The binder covers a largely helical surface of the ribonuclease VapC, where a patch of leucine, proline and threonine is bordered by charged and polar side chains.

Target sequence: MKLVDTCIWIEVTSDTATGQAYKRLLNEPHKLMISTMVVYELRKWLARHMESEAADELMTLVLTAYVVEPTSTIALQAAELSRAHKLHAMDALIYATALEHDAELVTCDAHFKDLPQVDYTAKAK

Starting minibinder, 77 residues: MPEITRERFAEVERELREALRRSRSRNPILRNQARQLIEILRMFRRRLDERGRVSPAAAELAFRFFEAIAERLRRAQ

Backbone model:
């Protein structure tokens, strides 16, 4: 299973040149996970960059991924990860969610670079 | 790019329904995604009929998910 971070969803849904590198994730949609923290961040980003109807259409498709919610176990782990790796609250919660679900975090956010169980790819251009 | 037409949405929905019906896959995530995508394709066809447009980015993503999900379902027939 792959937990897909906000920045990757943005690149894929925006059909950018950078998004081409990530479109291979769409070949296995049954392996895709999304945390509710990423749902929140993505919907906010879409609201700033397109009309509400288009944002809703994209979110409906994104929500076909396996949606995972935070638990108290995830929150407790995120607090430790935030301290240990100097991650902001949302990043720590997303990373803890990936670890709890034994999922690989797929991201282009350099804050996660070199962390265990992370598939980091720098943005192209 | 796949065409964004009422006919294409209807064709893709029909093909996905048939793939889901015939599939021997017991993957609950895959089967749920297929059911969700069927409903999304119906909604997009309605929006195209009512508003004259669906976001090209959303249509492209829907067709990519269709190709991937249908392929996985058909492998288990």
């Amino acid at each position: 299973m792959k937990l897909v971070d906000t920045c990757i969803w943005i690149e894929v849904t925006s059909d950018t040149a950078t998004g081409q590198a990530y479109k291979r994730l769409l070949n296995e949609p049954h392996k895709l996970m999304i945390s509710t923290m990423v749902v929140y961040e993505l919907r906010k980003w879409l609201a700033r960059h397109m009309e509400s109807e288009a944002a809703d259409e994209l979110m409906t498709l994104v929500l076909t991924a396996y949606v995972v919610e935070p638990t108290s176990t995830i929150a407790l782990q995120a607090a430790e990860l935030s301290r240990a790796h100097k991650l902001h609250a949302m990043d720590a919660l997303i990373y803890a969610t990936a670890l709890e679900h034994d999922a690989e975090l797929v991201t282009c956010d350099a804050h996660f670079k070199d962390l265990p169980q992370v598939d980091y790819t720098a943005k192209a251009k | 790019m796949p065409e964004i037409t009422r006919e294409r949405f209807a064709e893709v929905e029909r093909e996905l329904r048939e793939a889901l019906r015939r599939s021997r896959s017991r993957n609950p995530i895959l089967r749920n995604q297929a059911r969700q995508l069927i409903e999304i394709l119906r909604m997009f066809r309605r929006r195209l009929d009512e508003r004259g447009r669906v976001s090209p980015a959303a249509a492209e993503l829907a067709f990519r998910f269709f190709e991937a999900i249908a392929e996985r379902l058909r492998r288990a027939q």

All structures and outcomes here are computed from predictions of the interface, not measured. Each design is compared with the parent sequence, meaning the best one so far.

Could you tell me whether Asn32Arg/Phe65Met is likely to hurt the interaction?

No, it is predicted to help. On binder helix 2, Asn32 has no steady partner, whereas the longer arginine hydrogen-bonds to the backbone of target Thr64. On helix 3, Phe65 lies against target Leu26, Pro29 and Leu61, while the flexible methionine settles on Leu61 and Thr64. Binder Arg72 also gains a hydrogen bond to the backbone of target Asn27. Either mutation could be responsible, and both are carried forward.

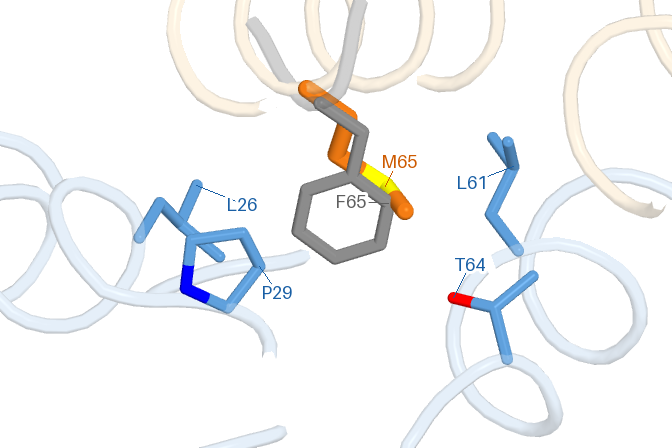
Phe65Met, with the old side chain gray, the new one orange, and target Leu26, Pro29, Leu61 and Thr64 blue. These views use one predicted model apiece and draw its polar contacts as dashes; only those that persist from model to model count as bonds in the text.

What does Leu37Gln/Phe44Val do to binding?

It greatly impairs predicted binding, and the parent sequence stays. Binder Phe44 rests against target Glu57 and Leu61, and binder Leu37 grazes that same leucine. The variant cannot be placed reliably, so its contacts are unknown, but a polar glutamine and a small valine may weaken the nonpolar face of helix 2.

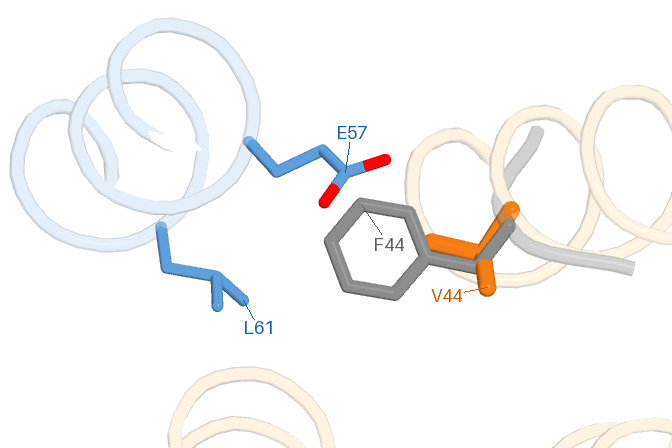
Phe44Val laid onto the parent's pose, beside target Glu57 and Leu61.

Does Asn27Tyr/Ala57Trp hurt binding?

Yes, predicted binding is weaker, so neither mutation is kept. The binder's loop residue 27 loses its faint touch on target His30. On helix 3, Ala57 only brushes target Thr13 and Leu58, while tryptophan spreads over Ser14, Asp15 and Leu58. The ring may be a poor match for this partly polar edge, though the contacts do not settle the cause.

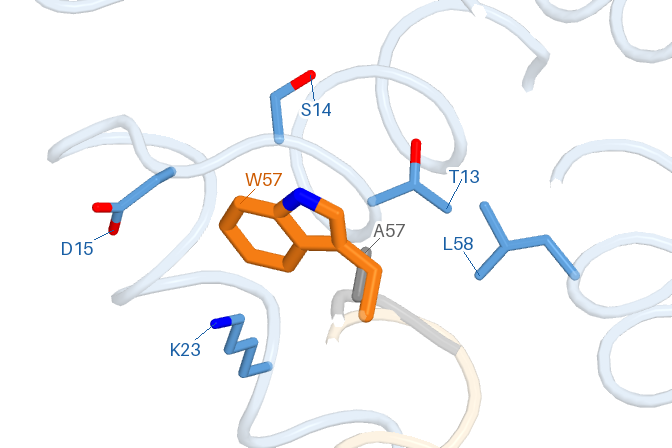
Ala57Trp with target Thr13, Ser14, Asp15 and Leu58.

How would you characterise the impact of Met65Leu/Arg72Asn on the bound state?

The modelled bound state is stabilised, and both helix 3 mutations enter the parent sequence. Leucine at 65 keeps contact with target Leu61 but leaves Thr64. Asparagine at 72 gives up a salt bridge to target Glu28 while retaining the hydrogen bond to Asn27 and the contact with His30. Both new side chains are less flexible and may cost less to hold in place, but the contacts alone do not explain the gain.

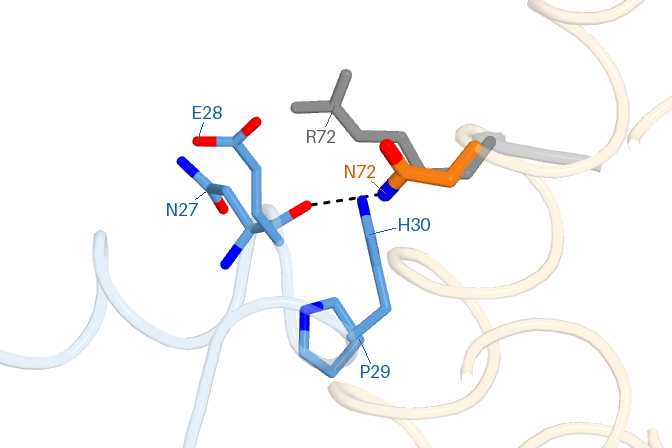
Arg72Asn with target Asn27, Glu28, Pro29 and His30.

Is Leu37Phe/Ala62Gln likely to hurt the interaction?

Yes, it is predicted to do so severely, and the pair is dropped. Phenylalanine at binder 37 turns a glancing contact with target Leu61 into a full one, and glutamine at 62 meets that leucine as alanine did. Enlarging both may crowd the spot or bury a polar amide against a nonpolar surface.

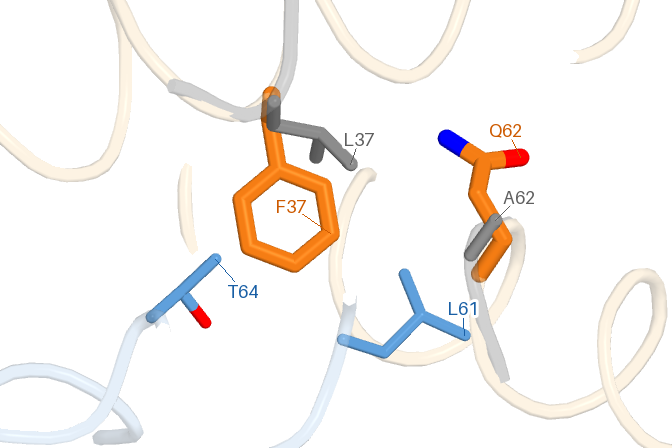
Leu37Phe/Ala62Gln with target Leu61 and Thr64.

Can you explain what Arg32Thr/Arg47His does to binding?

It leaves predicted binding about the same, so the parent sequence stands. Threonine at 32 loses the hydrogen bond to target Thr64. Histidine at 47 replaces a salt bridge to target Glu57 with a hydrogen bond and close contact, while binder Arg51 switches its salt bridge from target Glu53 to Glu57. That switch may compensate, and neither replaced arginine looks essential.

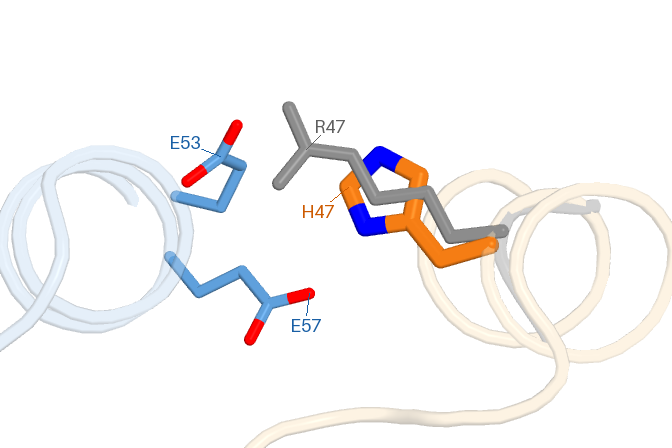
Arg47His with target Glu53 and Glu57.

Does Ser55Ala/Leu65Gly hurt binding?

Yes, predicted binding falls sharply, and both mutations are discarded. In the parent, loop residue Ser55 sits against target Ala54 and hydrogen-bonds to Glu57 through both backbone and side chain, while Leu65 covers target Leu61. No dependable placement emerges for the variant. Alanine lacks the hydroxyl, and glycine removes a nonpolar side chain and tends to loosen helices, so either could contribute.

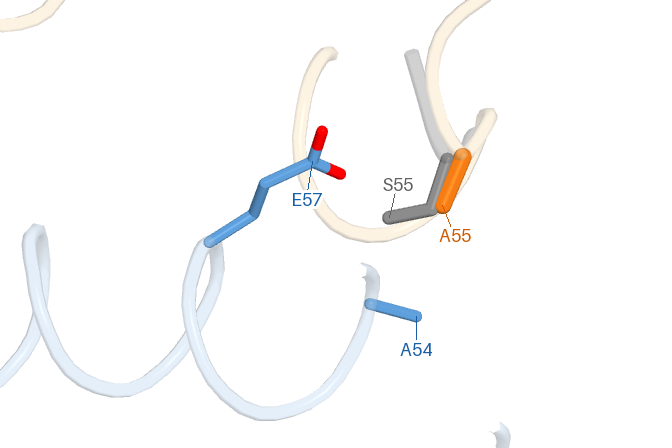
Ser55Ala laid onto the parent's pose, beside target Ala54 and Glu57.

What is the impact of Val54Asn/Ala58Trp on the bound state?

It is predicted to be destabilised, and the parent sequence is retained. Binder residue 54 loses a slight contact with target Glu57. Binder Ala58 fits against target Glu57 and Leu58; tryptophan additionally reaches Thr13, Met50 and Ala54, hydrogen-bonding to the backbone of the last. Other contacts appear too, but binder Ser55 loses its contact with target Ala54 and its backbone hydrogen bond to Glu57. The bulky ring may be displacing the neighbouring loop.

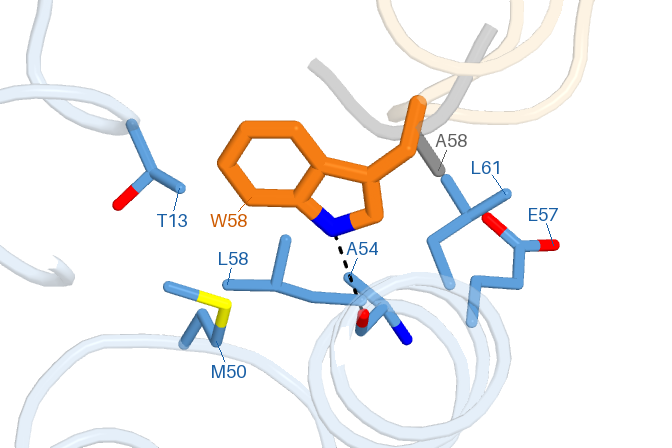
Ala58Trp with target Thr13, Met50, Ala54, Glu57 and Leu58.

Would you expect Ile29Trp/Leu61Ala to hurt the interaction?

Yes, the computed interaction is weaker, so neither is adopted. Binder residue 29 moves from target His30 to Tyr66. The binder's Leu61 presses on the target's own Leu61, whereas alanine scarcely reaches it or Leu58. Binder Leu65 also shifts from target Leu61 to Pro29, so thinner cover of that leucine is a plausible cause.

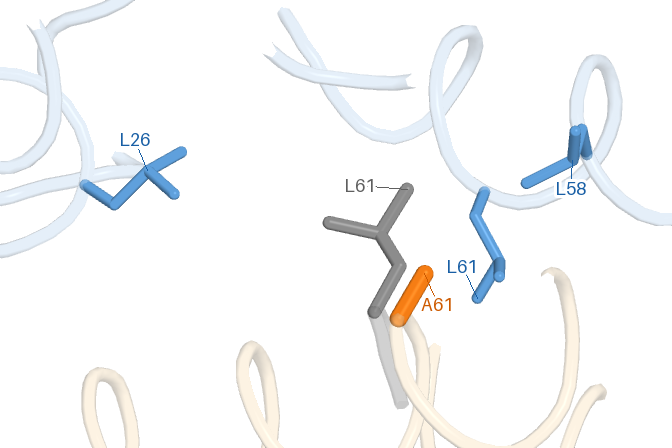
Binder Leu61Ala with target Leu26, Leu58 and Leu61.

What happens to binding with Gln36Tyr/Phe44Tyr?

Predicted binding is impaired, and the parent sequence stays. Binder Gln36 rests on target Thr64; tyrosine extends to Thr60 and Leu63 as well and hydrogen-bonds to the Thr60 backbone. Tyrosine at 44 keeps phenylalanine's contacts and adds a hydrogen bond to the backbone of target Glu57, while binder Arg32 loses its bond to Thr64. The new bonds may not repay the cost of taking hydroxyls out of water.

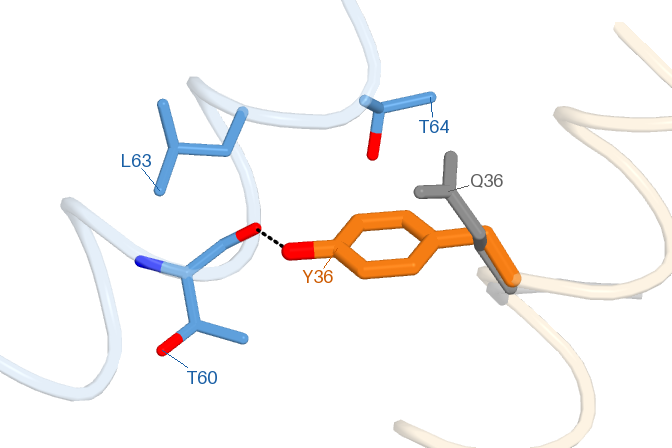
Gln36Tyr with target Thr60, Leu63 and Thr64.

Does Ile29His/Arg53Gly hurt binding?

No, predicted binding is essentially unchanged, and the pair is not kept. Histidine at 29 touches target His30, as isoleucine does, and adds Tyr66. The binder's loop residue Arg53 has no steady partner, and glycine only skims target Glu57. Binder Gln33 loses some contact with target His30, and Arg51 lets go of target Glu53, so gains and losses may cancel.

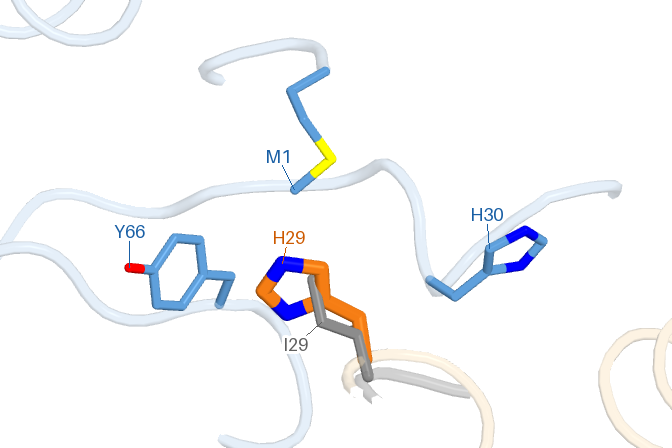
Ile29His with target Met1, His30 and Tyr66.

How does Arg6Leu/Arg64Glu affect the bound state?

The modelled bound state is about as stable as before, so the parent sequence stands. Position 6, on binder helix 1, has no lasting target contact either way. Glutamate at 64 replaces a like-charge encounter with target Lys23 by a salt bridge, but loses arginine's packing against Lys23 and Leu26. Better charge pairing may be offset by poorer packing.

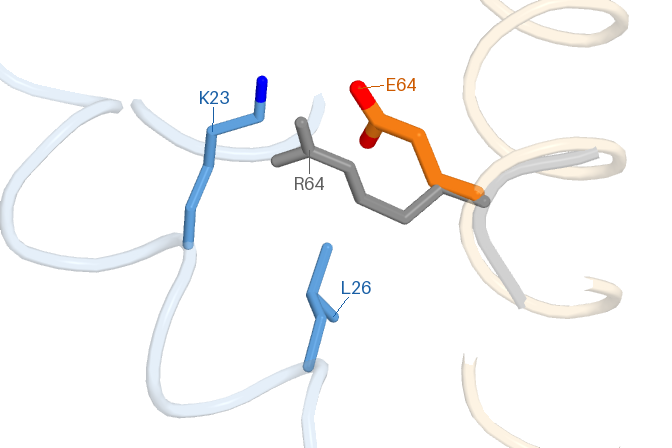
Arg64Glu with target Lys23 and Leu26.

Could you say whether Gln36Asn/Leu65His is likely to hurt the interaction?

Yes, the predicted loss is large, and both are rejected. The shorter asparagine at 36 hardly reaches target Thr64, and binder Arg32 loses its hydrogen bond there. Histidine at 65 leaves target Leu61 for Leu26. This suggests that position 65 needs a nonpolar side chain, although the two mutations are not tested separately.

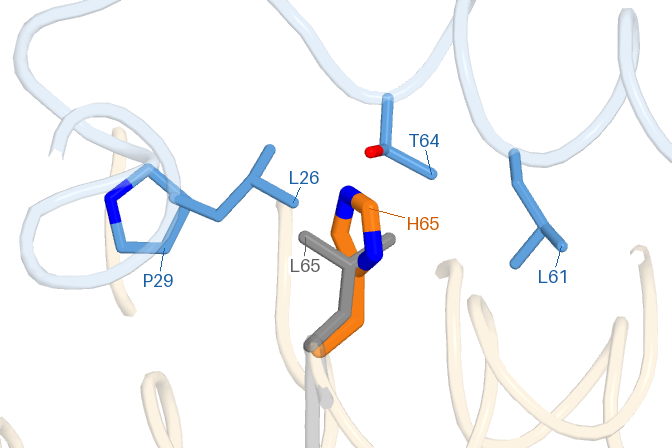
Leu65His with target Leu26, Pro29, Leu61 and Thr64.

What does Gln33Asn/Arg47Thr do to binding?

It leaves predicted binding much as it was, and the parent sequence is retained. Binder Gln33 hydrogen-bonds to the backbones of target Pro29, His30 and Thr64, residues that asparagine only grazes. Threonine at 47 forfeits the salt bridge to target Glu57. The contacts do not explain why so little changes; perhaps water serves these polar groups nearly as well.

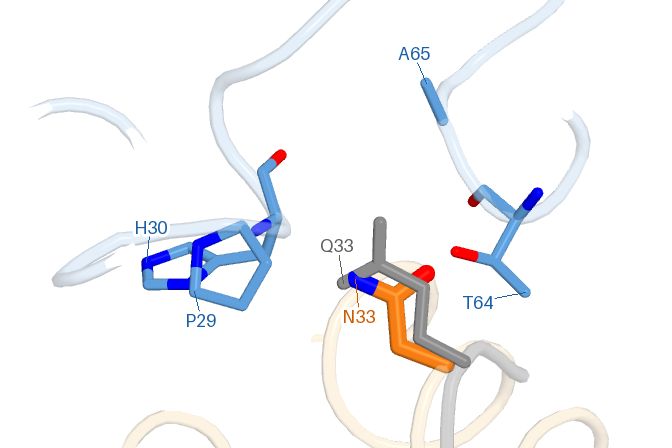
Gln33Asn with target Pro29, His30, Thr64 and Ala65.

Does Val54Ile/Ala62Leu hurt binding?

No, computed binding is about level, and neither mutation is carried forward. Isoleucine at 54 makes fuller contact with target Glu57, and leucine at 62 rests on target Leu61 as alanine does. Position 62 evidently has room for a larger nonpolar group, so its size alone is unlikely to explain the result for Leu37Phe/Ala62Gln.

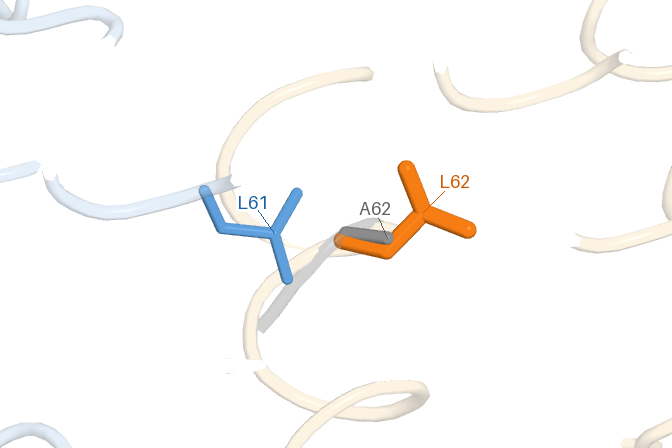
Ala62Leu with target Leu61.

How would you describe the impact of Arg51Asn/Asn72His on the bound state?

Its predicted stability is essentially unaltered, and the parent sequence stays. Asparagine at 51 loses the salt bridge to target Glu53, whose backbone gains a hydrogen bond from binder Arg47. Histidine at 72 reproduces asparagine's contacts with target Asn27 and His30, which may be why it is tolerated.

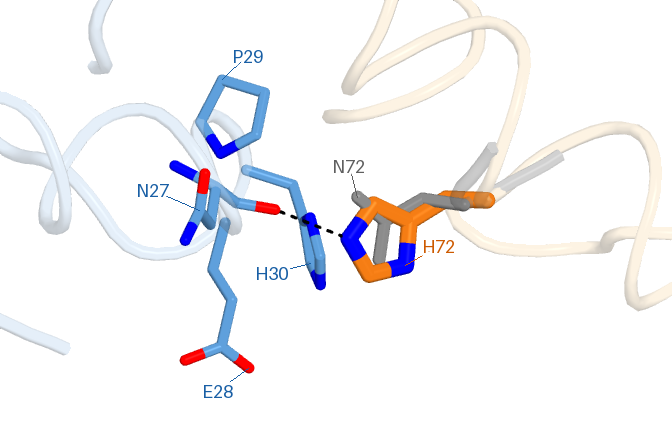
Asn72His with target Asn27, Glu28, Pro29 and His30.

Which design is best overall?

It is Asn32Arg/Phe65Leu/Arg72Asn, which has a confidently modelled interface and is predicted to bind far better than the start.

Final sequence: MPEITRERFAEVERELREALRRSRSRNPILRRQARQLIEILRMFRRRLDERGRVSPAAAELAFRLFEAIAENLRRAQ

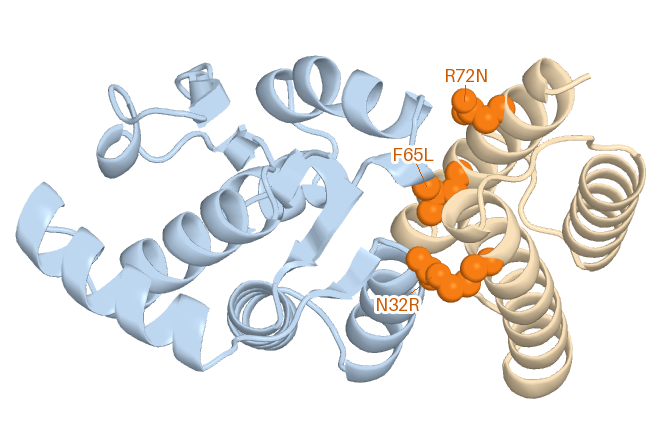
The final complex, with the target pale blue, the binder pale orange and the side chains that differ from the start as orange spheres.

What does this target want from a binder?

The predictions favour nonpolar cover around target Leu61, supplied by binder Ile40, Phe44, Leu61, Ala62 and Leu65. They also favour small residues at binder 57 and 58, next to Ser55 and its hydrogen bonds to target Glu57. At binder 72, asparagine or histidine can donate a hydrogen bond to the backbone of target Asn27. The polar contacts of binder 32, 33, 47 and 51 appear more negotiable.

Because mutations come in pairs, single-position lessons remain inferences. With that caution, the predictions disfavour glycine or histidine at binder 65, shrinking 44 or 61, glutamine at 37 or 62, tyrosines at 36 and 44 together, and tryptophan at 57 or 58, even when it adds contacts.